# Side-chain changes in a minibinder against a DUF5655 domain

The surface covered by this binder is a set of strands and adjoining loops on a DUF5655 domain-containing protein from Micrococcales. Valines and tyrosines lie there among several arginines and lysines. The binder has 64 residues and initially meets this surface mainly through its third helix.

Target sequence: MSDDVEPWTVERHLAAASAPSAALYERLDAVLRSFGPVRVSVSKTAVTFKGTRRGFAGARPKGDGLVGYLDLMRRLPEDPRIRSAVPYQRNLVVHQFRLLEDADLDDQFVAWLREGYDVGCGAHLQA

Starting binder sequence: NILMDLMIDLAPSKIHTKKEADEFLAWLAKELGQLPPSEEGHELFSQAAFALGEKMRDQEEAQQ

Nothing here has been tested at the bench, and all structures and binding outcomes are computed. Each trial applies swaps to the parent sequence, meaning the best binder so far.

## Trial 1: A11I, H42N, E43D and Q47N

In silico, A11I, H42N, E43D and Q47N together should raise affinity for the target. In helix 3, His42 hydrogen-bonds to target Arg54 and Asp71, whereas Asn42 rests against Arg54 and bonds to target Tyr88. Asn47 keeps the glutamine's bond to target Thr48 and adds one to Tyr69. Asp43 retains the salt bridge to target Lys50, and position 11 makes no lasting contact either way. Shorter polar side chains may fit this face better, though no swap can be credited alone. All four enter the parent sequence.

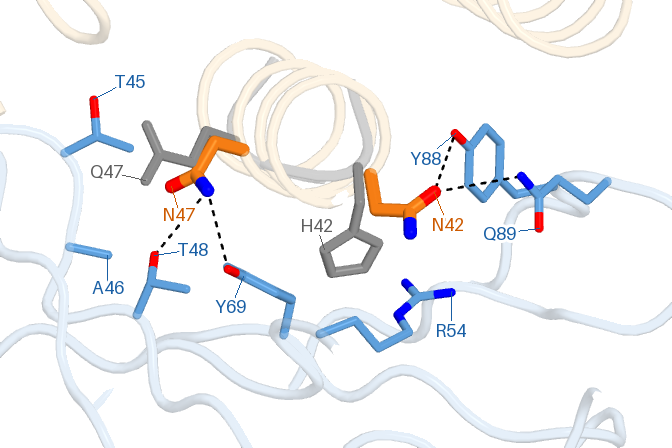
H42N and Q47N near target Thr48, Arg54, Tyr69 and Tyr88, with old side chains gray, new ones orange and target residues blue. In every panel, a dashed line is a polar contact in that particular model; the text goes by what most predictions agree on, which may be fewer bonds.

## Trial 2: I2R, N42D, D43I and R57A

Predicted binding with I2R, N42D, D43I and R57A holds about level. Arg2 reaches target Val5, Asp42 forms a salt bridge with target Arg54, and Ala57 removes a positive charge from beside target Arg83. However, Ile43 gives up the bridge to target Lys50 to lean on Thr48. Gains and losses may cancel, and the parent sequence stays.

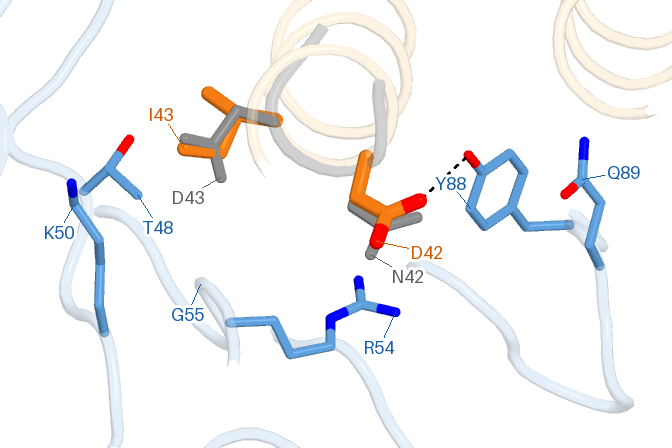
N42D and D43I with target Thr48, Lys50, Arg54 and Tyr88.

## Trial 3: P37E and R57D

The model makes P37E with R57D a probable improvement in binding. Glu37, in the loop before helix 3, forms a salt bridge with target Arg54, where proline had no stable contact. Asp57 replaces a like-charge encounter with bridges to target Arg83 and Arg98, while still hydrogen-bonding to Gln96. Both acids plausibly complement this basic surface, and both are carried forward.

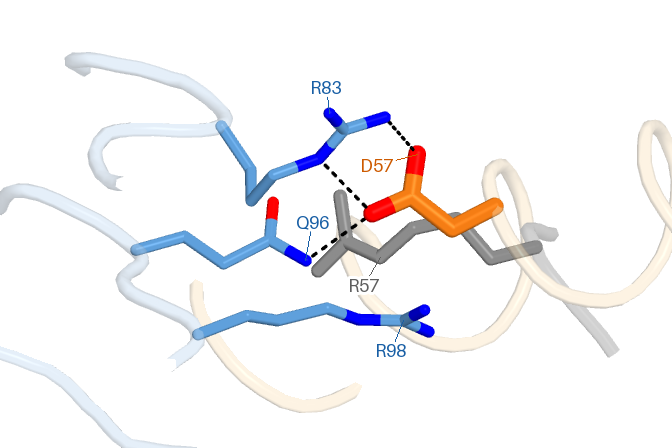
R57D with target Arg83, Gln96 and Arg98.

## Trial 4: A49I

From the prediction, I'd call A49I a heavy loser for binding the target. Ala49, in helix 3, only grazes target Val86 and Val94. Isoleucine presses on target Tyr69 and Gln96, and the binder shifts, losing the contacts of its Asn1 and Asp5 with target Val42, Ser43 and Lys44. The branched side chain probably needs more room than exists here.

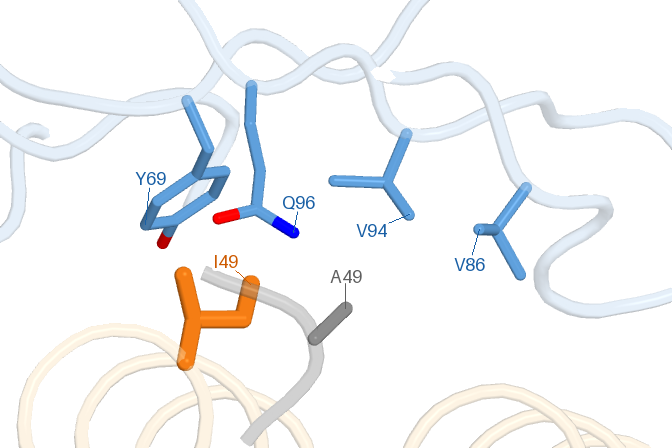
A49I with target Tyr69, Val86, Val94 and Gln96.

## Trial 5: L25V and A49P

L25V with A49P, compared with the parent sequence, is predicted to reduce affinity greatly. No reliable placement of the binder emerges, so the new contacts are unknown. Proline may distort helix 3, and valine may shorten the reach of helix 2 toward target Val86.

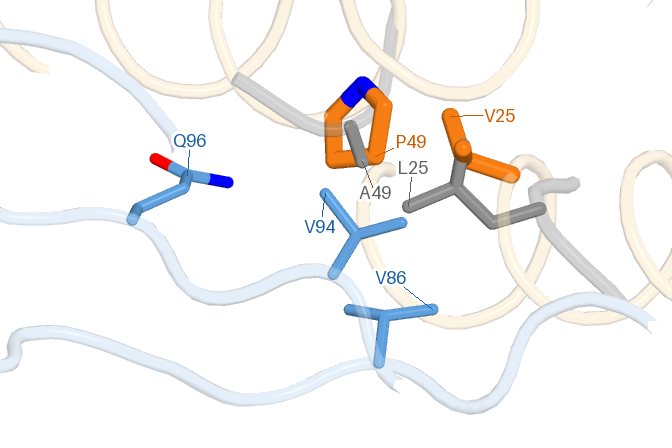
A49P and L25V with target Val86, Val94 and Gln96.

## Trial 6: E39H and A49I

Following E39H and A49I, the modelled complex is much less stable. His39 lacks the glutamate's salt bridges to target Arg39 and Lys50. Ile49 again meets target Tyr69 and Gln96, and the binder again moves. Since A49I alone is already very costly, the histidine's share is unclear.

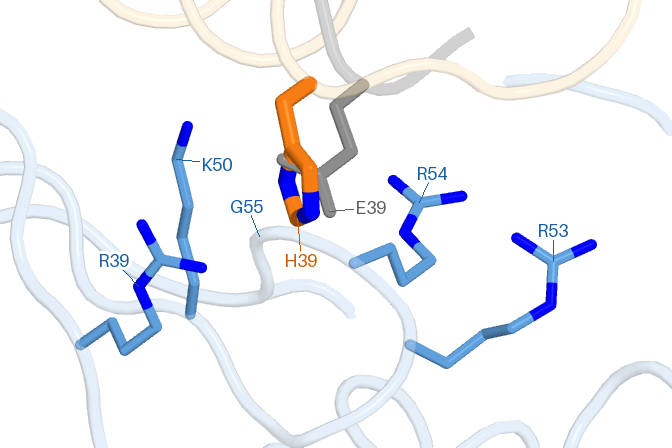
E39H with target Arg39, Lys50, Arg53 and Arg54.

## Trial 7: A29T and F50H

In silico, A29T with F50H should lower affinity. Thr29, in helix 2, gains contact with target Tyr88 and a hydrogen bond to the Gln89 backbone. His50 keeps most of the phenylalanine's neighbours, including target Val67 and Tyr69, and bonds to the Gly68 backbone. A polar ring may suit this largely nonpolar patch less well, though the swaps are not separated.

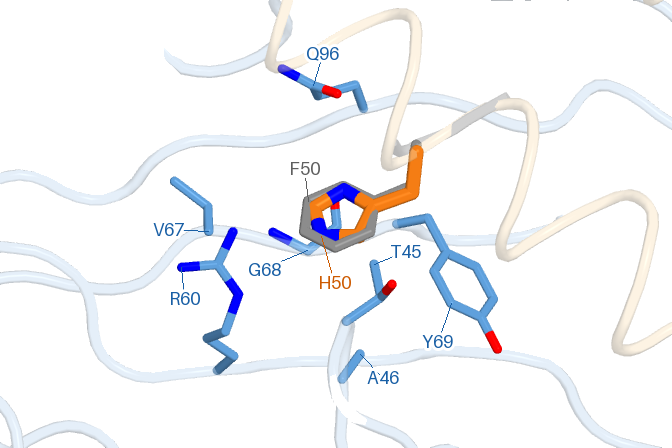
F50H with target Thr45, Val67, Gly68 and Tyr69.

## Trial 8: P12K

Computed binding with P12K improves. Neither residue at this helix 1 position holds a contact with the target, so direct contacts do not explain the gain. Removing proline may steady the helix. Elsewhere, binder Glu54 gains a salt bridge to target Arg60, while binder Phe50 loses touch with that arginine. Lys12 joins the parent sequence.

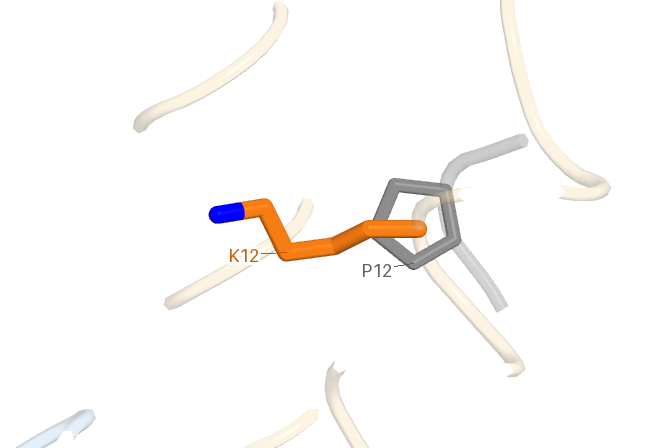
P12K, with no target residue near enough to be drawn.

## Trial 9: D5H and F45Y

D5H with F45Y is, by prediction, a severe impairment to binding. His5 loses the aspartate's hydrogen bond to the backbone of target Lys44. Tyr45 still touches target Tyr88 and Val94 but, unlike phenylalanine, misses Val86. Its hydroxyl may be awkward among these nonpolar groups, though either swap could be responsible.

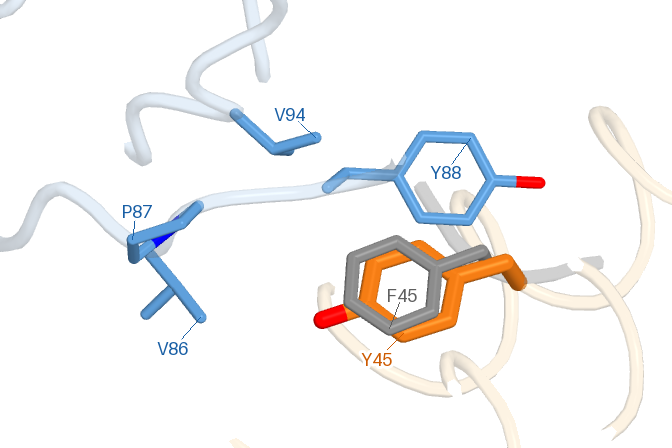
F45Y with target Val86, Pro87, Tyr88 and Val94.

## Trial 10: G41W, N42V, N47D and E54L

I'd expect G41W, N42V, N47D and E54L together to weaken binding sharply. Val42 cannot hydrogen-bond to target Tyr88, and Asp47 trades bonds with target Thr48 and Tyr69 for one with Ser43. Leu54 forfeits salt bridges to target Arg60 and Lys62, while Trp41 hardly reaches the target. The loss of polar partners along helix 3 is a likely cause.

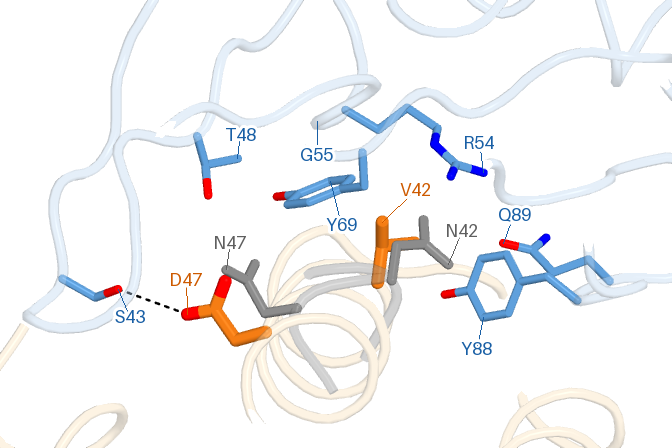
N47D and N42V with target Ser43, Thr48, Arg54, Tyr69 and Tyr88.

## Trial 11: N42D

N42D, compared with the parent sequence, is predicted to preserve affinity. Asp42 keeps the hydrogen bond to target Tyr88 and adds a salt bridge to Arg54, but binder Glu37 loses its own bridge to that arginine. One acid appears simply to replace another, and Asn42 is retained.

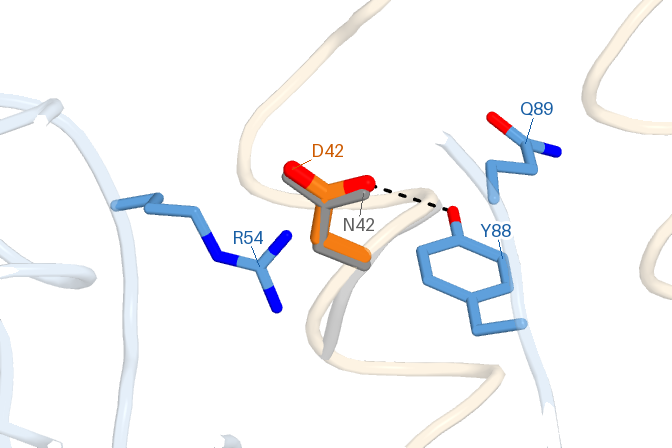
N42D with target Arg54, Tyr88 and Gln89.

## Trial 12: I8F

Following I8F, the predicted complex is less stable. Phenylalanine in helix 1 lies against target Thr45, which isoleucine only brushes. However, binder Met4 loses target Ser43, and binder Glu54 loses its bridge to Arg60. The larger ring may unsettle contacts worth more than its own.

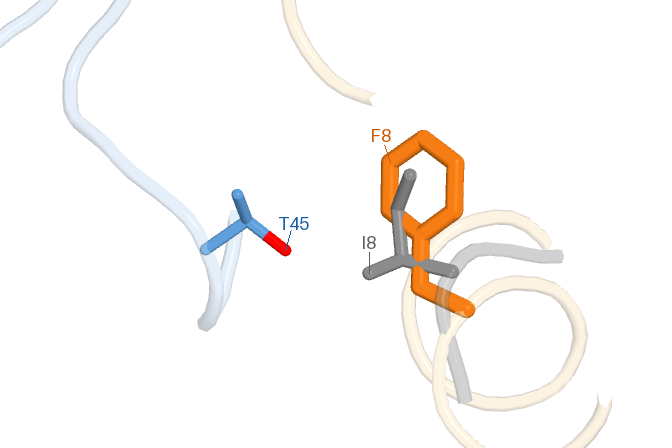
I8F with target Thr45.

## Trial 13: L25T and L32I

In silico, L25T with L32I should lower affinity. These helix 2 positions still touch target Val86 and Tyr88, respectively, so their contacts explain little. Both new residues branch at the beta carbon, which helices tend to disfavor, and binder Ser46 loses its hydrogen bond to target Asp71.

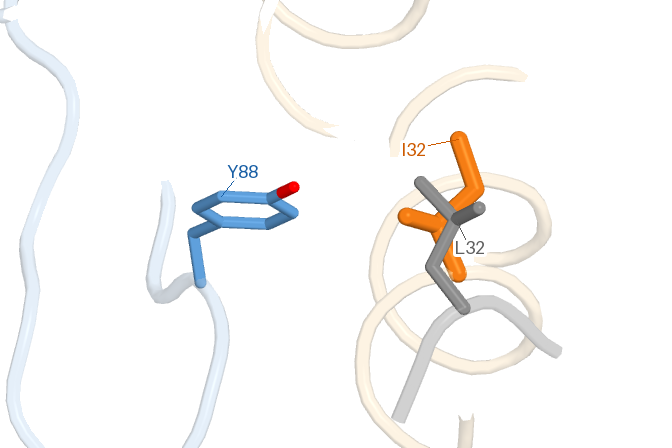
L32I with target Tyr88.

## Trial 14: A49S and F50W

Modelled binding with A49S and F50W worsens greatly. Ser49 hydrogen-bonds to target Gln96, and Trp50 adds contacts with target Arg60 and Gln96 and a bond to the Gly68 backbone. Yet binder Leu25 and Ser46 lose target Val86 and Val94, respectively. Added bulk may keep the helices from seating closely.

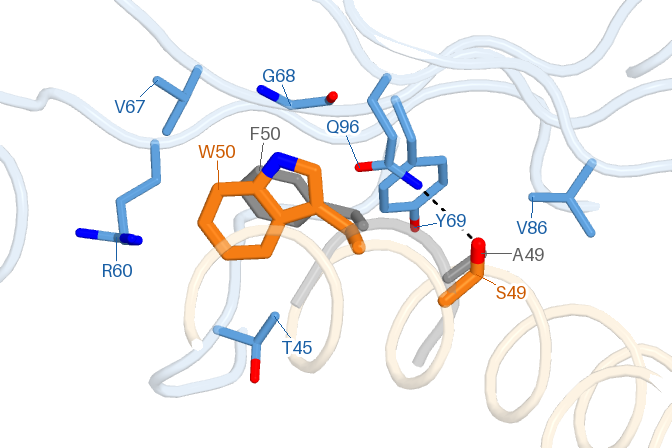
F50W and A49S with target Arg60, Gly68, Tyr69 and Gln96.

## Trial 15: L25I, L32N, E37Q and F45M

The model rates L25I, L32N, E37Q and F45M a probable major impairment to binding. Ile25 keeps target Val86, but Asn32 leaves target Tyr88, and Met45 loses both target Val86 and Val94. Gln37 lacks the glutamate's links to target Arg54 and His124. Thinner nonpolar contact and the missing charge may both contribute.

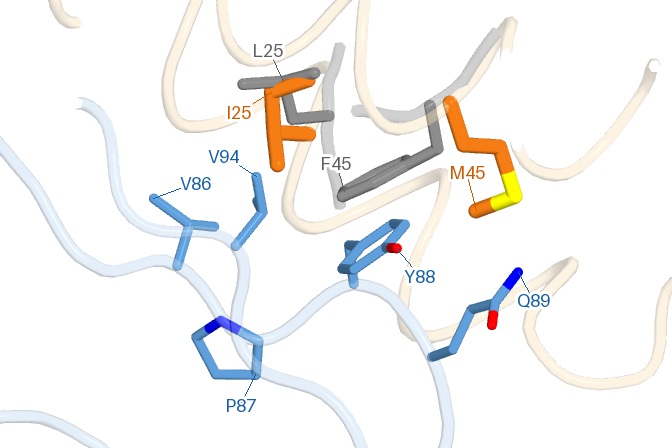
F45M and L25I with target Val86, Tyr88 and Val94.

## Trial 16: E37V, E39N, F50M and D57A

I'd call E37V, E39N, F50M and D57A a large predicted loss for binding. Removing the acids eliminates salt bridges to target Arg39, Lys50, Arg54 and Arg83, although Asn39 still hydrogen-bonds to Lys50. Met50 spreads toward target Gly58 and Ala59, and the binder changes position. Its broader contact apparently cannot make up for the lost charges.

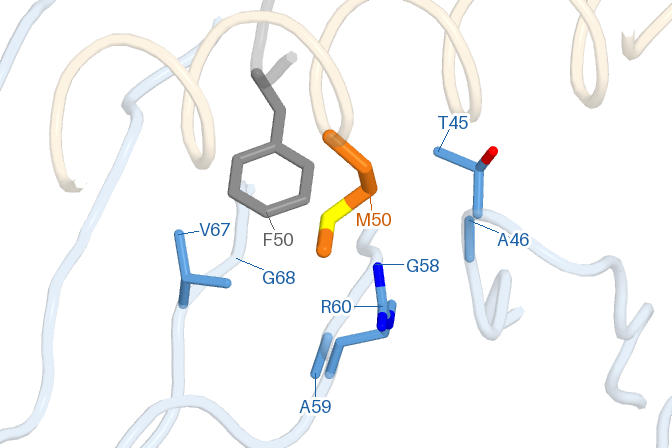
F50M with target Ala46, Gly58, Ala59, Arg60 and Val67.

## Trial 17: M4K, E37D, E39L and D57N

M4K, E37D, E39L and D57N, compared with the parent sequence, are predicted to reduce affinity greatly. Asp37 preserves the links to target Arg54 and His124. Leu39 lies against target Lys50, Arg53 and Arg54 without pairing with their charges, and Asn57 keeps target Gln96 but loses Arg83. Lys4 only skims target Ser43, where methionine rested. Lost salt bridges are again a plausible cause.

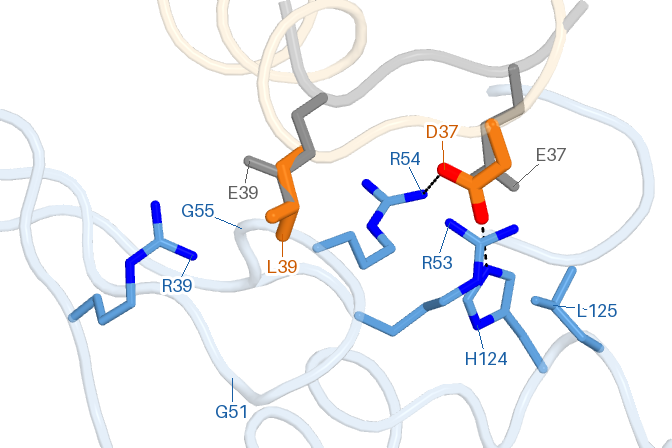
E39L and E37D with target Arg39, Arg53, Arg54 and His124.

## The resulting design and what the target favors

The best design comes from trial 8 and carries A11I, P12K, P37E, H42N, E43D, Q47N and R57D. It is predicted to bind far better than the starting binder, with a confidently modelled interface.

Final binder sequence: NILMDLMIDLIKSKIHTKKEADEFLAWLAKELGQLPESEEGNDLFSNAAFALGEKMDDQEEAQQ

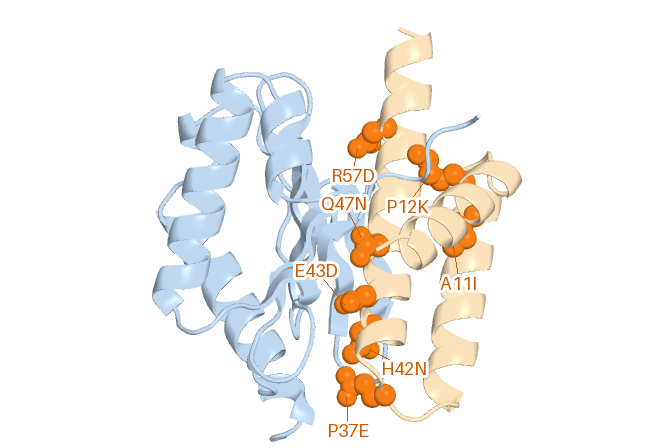
The final complex, with the target pale blue, the binder pale orange and side chains that differ from the start as orange spheres.

The predictions favor a nonpolar centre ringed by acids, although most positions were changed only in combination. At the centre, binder Phe45, Leu25 and Leu32 cover the target's Val86, Tyr88 and Val94 patch, while binder Phe50 lies on target Val67 and Tyr69. Around them, acids at binder positions 37, 39 and 43 meet target Arg54, Arg39 and Lys50, and those at 54, 57, 58 and 61 meet target Arg60, Lys62, Arg83 and Arg98.

Short polar side chains suit binder positions 42, 46 and 47, with asparagine and aspartate about equal at 42. Binder Asn1, Met4 and Asp5 hold the edge formed by target Val42 to Lys44. The predictions favor alanine at binder position 49 and lysine over proline at 12. They argue against added bulk at 8 or 49, replacing either central phenylalanine, and stripping away the acids, even where the substitute makes new contacts.